Changing a nanobody, round by round, against an acyl-CoA thioesterase

The target was an acyl-CoA thioesterase from Eubacteriales, or possibly one domain of it. Enzymes of this family hydrolyze the thioester bond linking an acyl group to coenzyme A.

Target sequence: MLFETKIKVRYQETDQMGIAHHSVYPIWYEEARTNFIKFCLNISYSEIEKIGILFPLSKLNCKYIKPALYEDILTIHTFLKNISPVKLEFEYKIYKNNELINTGYTEHPFVNKDFKLINLKKQNLELYNIINSAYKN

Starting nanobody: QVKLQESGGGLVQPGESLTLSCAVSVRDFSRYIMGWYRQAPGKQREMVASIGSDGATMYLDSVKGRFTVSRDNTKNTVKLQMNSLKPEDTAIYYCNAWFRENLKKIDYWGQGTQVTVSS

Predicted starting complex, target first:
Amino acid sequence: MLFETKIKVRYQETDQMGIAHHSVYPIWYEEARTNFIKFCLNISYSEIEKIGILFPLSKLNCKYIKPALYEDILTIHTFLKNISPVKLEFEYKIYKNNELINTGYTEHPFVNKDFKLINLKKQNLELYNIINSAYKN
Amino acid sequence: QVKLQESGGGLVQPGESLTLSCAVSVRDFSRYIMGWYRQAPGKQREMVASIGSDGATMYLDSVKGRFTVSRDNTKNTVKLQMNSLKPEDTAIYYCNAWFRENLKKIDYWGQGTQVTVSS
């Protein structure tokens, strides 16, 4: 299954030549990841946080293949690359006109409100199974 | 309470197009994730396309680039544009609406509309 998010490159995301700054791509990954979680789980980050569980970013990789320009319409493919009892891994592919322009990866350990590592499978089996079902979908 | 009604199915030749539509009777359409599923005779029902209230989409790999799902949150409608239809796309197509409450998935289904692609 392919999960897609569309974004439009905003003026404030570009330099004077209309080229998107390299630092906005992780923000686009975050938007796509948030939509993936909301869409695939129908649960917001705030709802997950109410259960006492957080997914902070621990690792970010970003590969810039071609530039994005002001007013470009981008399609972000988001994949849940892996789940374990202790972390999530996401992969991102960004396309302009069906051409790959960027790839990304993020890693998110499960932590409690004190930022202490947890085993999600032990702490909330129901949530773990929901996420794992979206991975195997 | 929640009613989903599909339309737009029919018989077409390979390579032709169809547009399926689903009218959804709900109070808060934006809380639902909408989807199109299909079931061919003797096969399990499979998700074809799905769309969230903010426009996020998911597609079955075999229909990506040929099918497009869209929704109109003001008219409570969902559409599936099906281009370059193939005989293997022949199935009953179902509209689905779902949400999650207290970690529990709750979903509703339409009656289905037949799509037949002759060879």

The site spanned the target's N-terminal residues M1 to T5, the helix and loop from N35 to I43, and a helical patch around E126 and I130. Nanobody numbering here is sequential along the chain. All structures were computed, and each reported shift in binding comes from a prediction model's rating of the interface, not from an experiment. Every variant was built from and compared with the parent, the best design up to that point.

Round 1 made the change F99L in CDR3, where phenylalanine only grazed target N42. Predicted binding was essentially unchanged, and the parent stayed. Leucine grazed N42 too, suggesting that the ring had contributed little. Two backbone hydrogen bonds from CDR2 to target L2 and E4 also disappeared, at no evident cost.

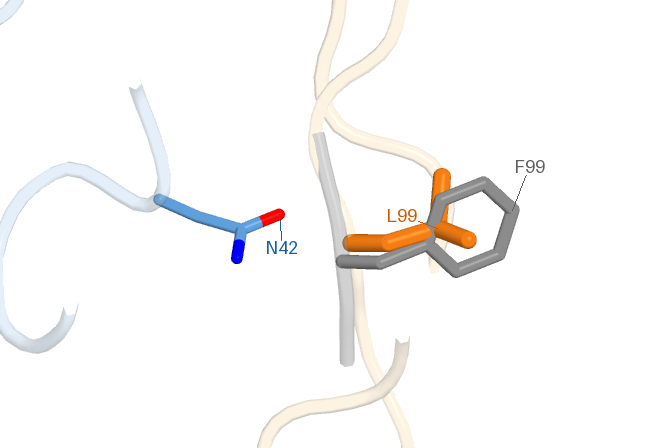
F99L beside target N42, with the old side chain gray, the new one orange and target residues blue. Dashes in these pictures mark polar contacts in a single prediction; only those that persist from model to model count as bonds in the text.

Round 2 tried I33P/K105L. In CDR1, I33 rested against target F39 and N42, while K105 in CDR3 had no consistent partner. The calculation strongly disfavored the pair, which was dropped. No reliable bound arrangement emerged, so there were no new contacts to read. Proline lacks a backbone NH and may have distorted the binding surface, though K105L could also be responsible.

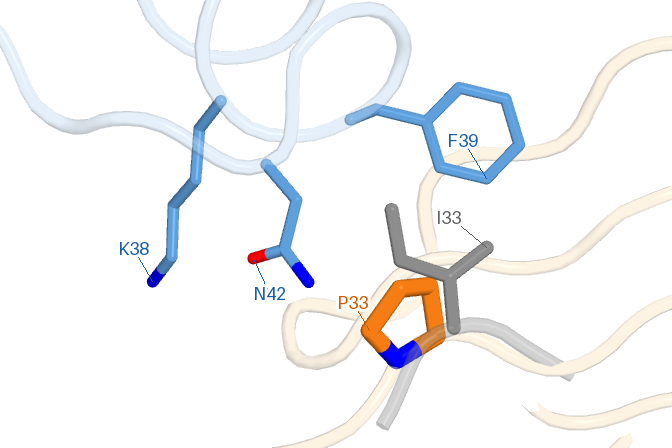
I33P with target K38, F39 and N42, the variant overlaid on the parent's pose.

Round 3 introduced G52I in CDR2, at a glycine that scarcely reached target F39. Predicted binding improved greatly, and this variant became the parent. Isoleucine packed against target N35, K38 and F39, probably filling empty space and covering the phenyl ring and the lysine's hydrocarbon stem. Nanobody R31 and S53 gained hydrogen bonds to target N42 and K38, respectively, and nanobody A56 settled against target N35.

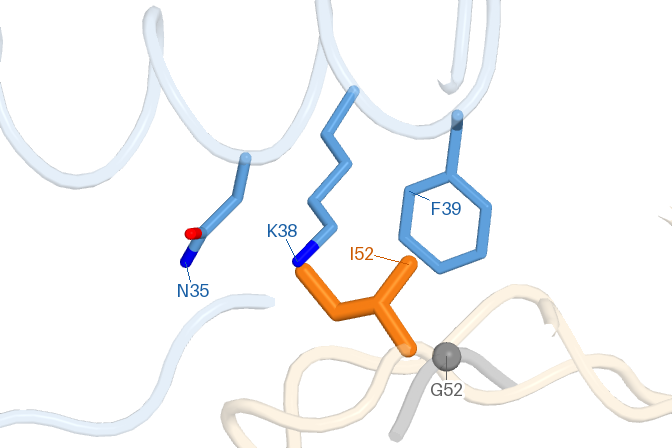
G52I with target N35, K38 and F39.

Round 4 combined D54N/T57S in CDR2. D54 formed a salt bridge with target K38, and T57 a backbone hydrogen bond with target E4. The calculation favored the pair, and both were carried forward. N54 now hydrogen-bonded to target N35, S57 kept the backbone bond, and nanobody S53 lost its bond to K38. A neutral amide may have suited this spot better, since exposed salt bridges often barely repay the cost of shedding water, but neither change was tested alone here.

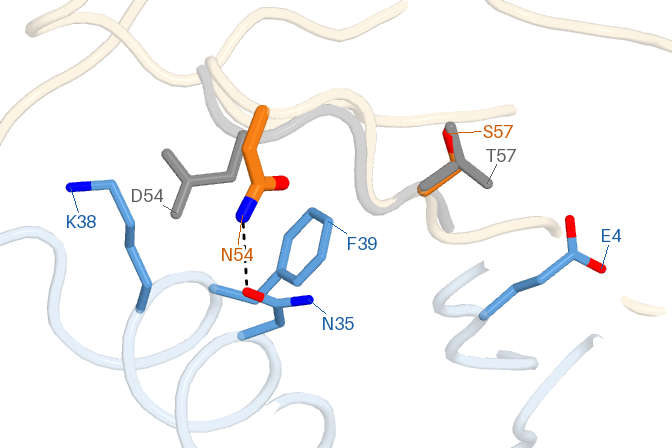
D54N/T57S with target E4, N35, K38 and F39.

In round 5, N54A/Y59I replaced that asparagine, bonded to target N35, and a CDR2 tyrosine whose backbone bonded to target L2. Predicted binding stayed about level, so the parent remained. Alanine only brushed N35, while isoleucine preserved the backbone bond. Unless the two effects cancelled, neither the bond to N35 nor the tyrosine ring was essential.

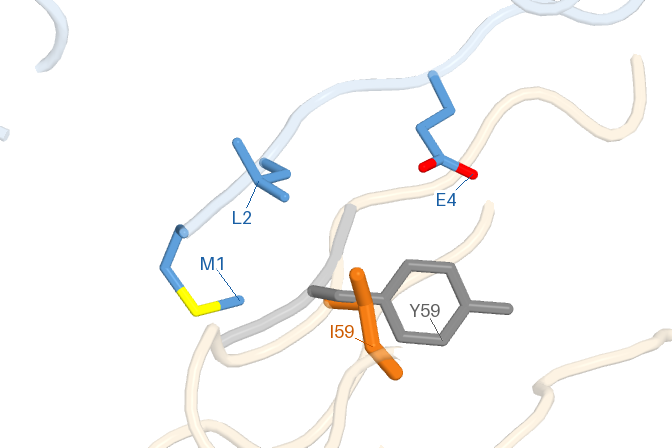
Y59I with target M1, L2 and E4.

Round 6 revisited the same partners, target N35 and L2, with N54S/Y59R. The calculation showed no real preference, and the parent was retained. Serine bonded to N35, and arginine kept the backbone bond while adding a salt bridge to target E4. Framework K64 lost its own bridge to E4, so one cation may simply have displaced another.

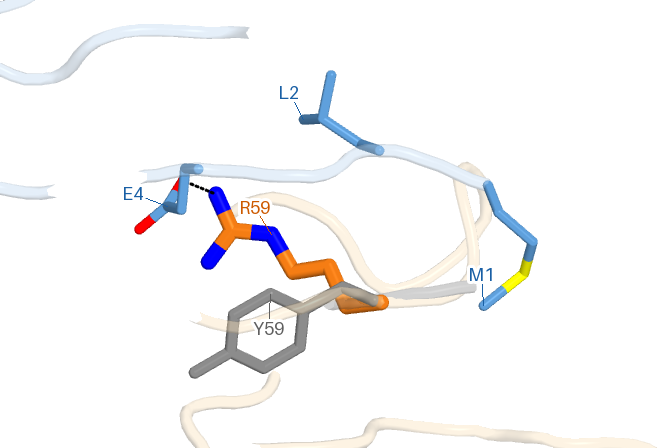
Y59R with target M1, L2 and E4.

Round 7 tested W98M in CDR3. The tryptophan lay against target F39, L41 and N42 and bonded to N42 through its backbone. Predicted binding was reduced, and tryptophan stayed. Methionine kept the backbone bond but lost the packing, and nanobody R100 lost its bond to the backbone of target L41 and its contact with target I43. The broad, rigid indole probably both covered this surface and steadied the rest of CDR3.

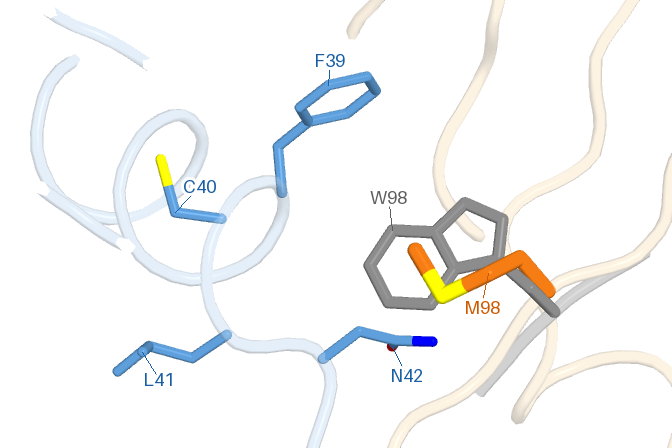
W98M with target F39, C40, L41 and N42.

Round 8 made Y59H alone, at the tyrosine backbone-bonded to target L2. This change was disfavored by the calculation and discarded. The backbone bond survived, so the contacts do not explain the loss, especially as isoleucine and arginine had been tolerated in paired changes.

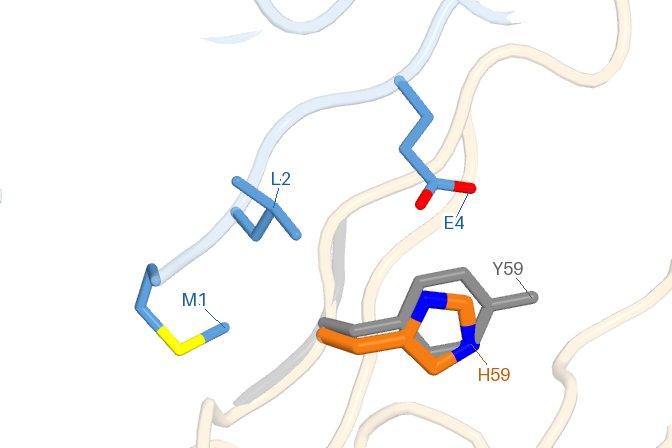
Y59H with target M1, L2 and E4.

Round 9 paired S50G/A56Q in CDR2, where S50 lightly touched target F39 and A56 sat against target N35. Predicted binding fell sharply, and neither was kept. Glycine still grazed F39, but glutamine left N35 to reach target T5 and the backbone of K6. Framework contacts with target M1 and L2 vanished, as did the bond from nanobody R100 to the backbone of target C40. The longer side chain may have shifted the binder, or glycine may have loosened its strand.

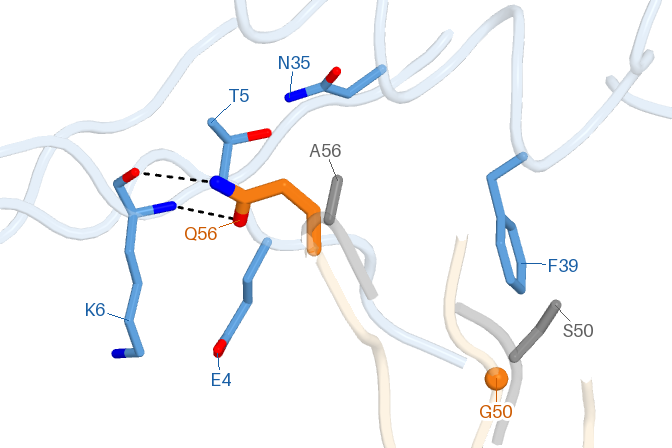
S50G/A56Q with target E4, T5, K6, N35 and F39.

Round 10 brought I33L/E101H. I33 contacted target F39 and N42, and E101 in CDR3 just reached target E47. The calculation disfavored this variant, leaving the parent in place. Both new residues had the same partners as before, so the cause was unclear. Isoleucine's branching close to the backbone may matter, but the effect of E101H cannot be separated out.

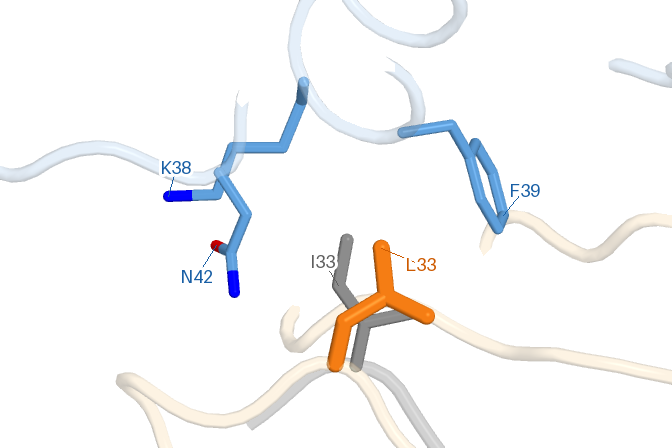
I33L with target K38, F39 and N42.

Round 11 changed a CDR2 serine in marginal contact with target K38, through S53R. Predicted binding hardly moved, and serine was retained. Arginine found no lasting partner and presumably pointed into solvent, away from the lysine's like charge.

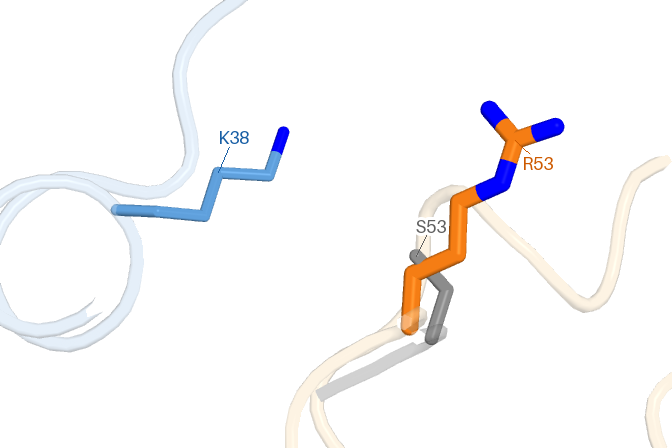
S53R with target K38.

In round 12, A56G/S57K altered the alanine against target N35 and the serine backbone-bonded to target E4. The calculation rated it about equal to the parent, which stayed. Glycine skimmed target E4, N35 and F39, and lysine preserved the backbone bond. A bond between main chains can accommodate varied side chains, which probably explains the tolerance at 57.

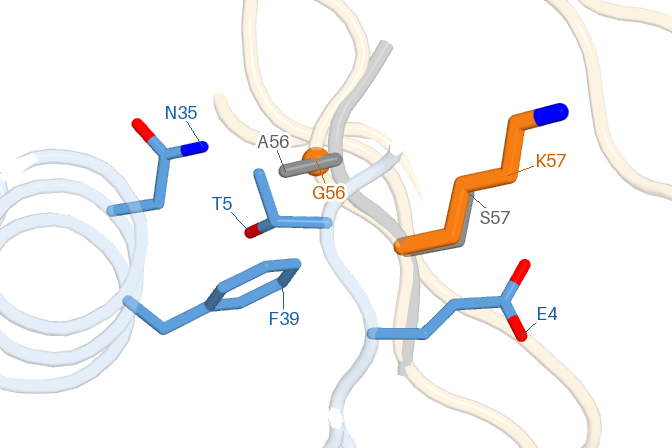
A56G/S57K with target E4, T5, N35 and F39.

Round 13 tried S53D/M58A in CDR2. S53 was barely in reach of target K38, while M58 packed against target M1, F3 and F39. Predicted binding improved, making this the new parent. Aspartate formed a salt bridge with K38, and alanine kept all three of methionine's partners, although framework L60 lost contact with target M1. The charge pairing, a closer fit around the smaller side chain, or both could account for the gain.

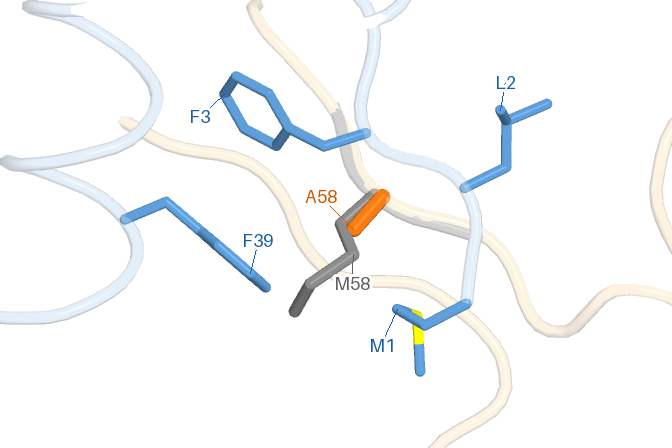
M58A with target M1, L2, F3 and F39.

Round 14 made A58H/L103Q. A58 faced target M1, F3 and F39, and L103 in CDR3 nestled among target I43, E126, L127 and I130. The pair was heavily disfavored by the calculation and set aside. Histidine touched F3 and F39 and bonded to the backbone of target L2, but the backbone bonds from nanobody S57 and Y59 were lost. Glutamine touched E126 and bonded to the backbone of L127, giving up both isoleucines. Crowding at the strand and polarity in a hydrophobic patch were both plausible causes.

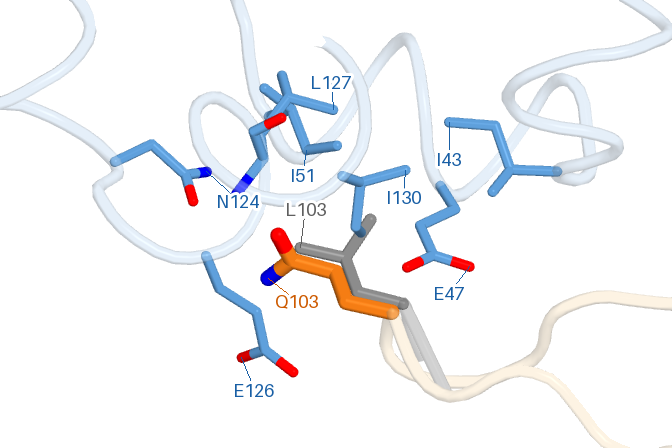
L103Q with target I43, E47, I51, N124, E126, L127 and I130.

Round 15 restored threonine with S57T, at the backbone bond to target E4. Predicted binding was effectively the same, and serine stayed. The bond persisted while several packing contacts elsewhere came and went. This hinted that D54N had mattered more in round 4, although the parent had since changed.

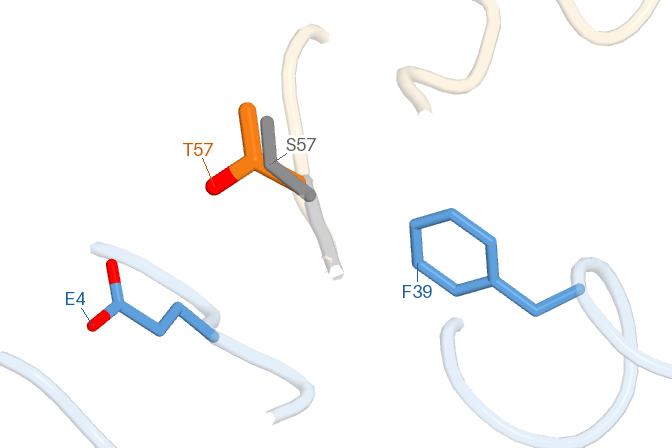
S57T with target E4 and F39.

The best design was therefore the round 13 variant, carrying G52I/S53D/D54N/T57S/M58A, all in CDR2. Its modelled interface was confident, and its predicted binding was greatly improved over the start.

Final nanobody: QVKLQESGGGLVQPGESLTLSCAVSVRDFSRYIMGWYRQAPGKQREMVASIIDNGASAYLDSVKGRFTVSRDNTKNTVKLQMNSLKPEDTAIYYCNAWFRENLKKIDYWGQGTQVTVSS

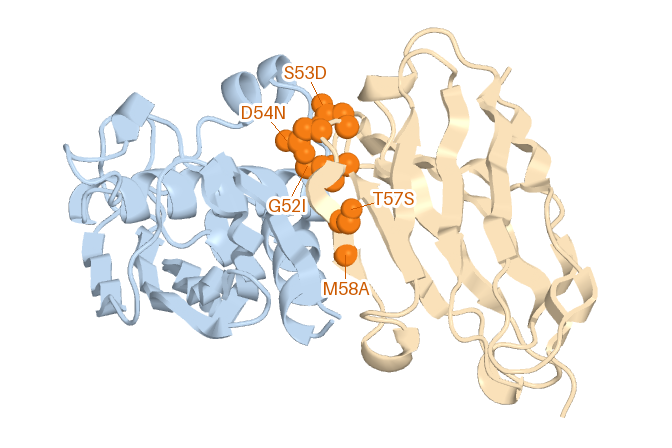
The whole final complex, with the target pale blue, the nanobody pale orange and side chains that differ from the start as orange spheres.

For this target, the predictions favor hydrophobic cover around its F39, most clearly from isoleucine at nanobody position 52, with isoleucine retained at 33. They favor tryptophan at 98 against target L41 and N42, with nanobody R100 bonding to the neighboring target backbone. Evidence from paired changes, which is less certain, supports leucine at 103 against target I43, L127 and I130, aspartate at 53 facing target K38, a small neutral residue at 54, and small side chains at 56 and 58.

Nanobody positions 57 and 59 meet target E4 and L2 through the backbone and accepted several side chains, though histidine at 59 was disfavored. The predictions also argue against methionine at 98 and, more tentatively, against proline or leucine at 33, glycine at 50, glutamine at 56 or 103, and histidine at 58. New hydrogen bonds did not rescue variants that gave up established packing and backbone contacts.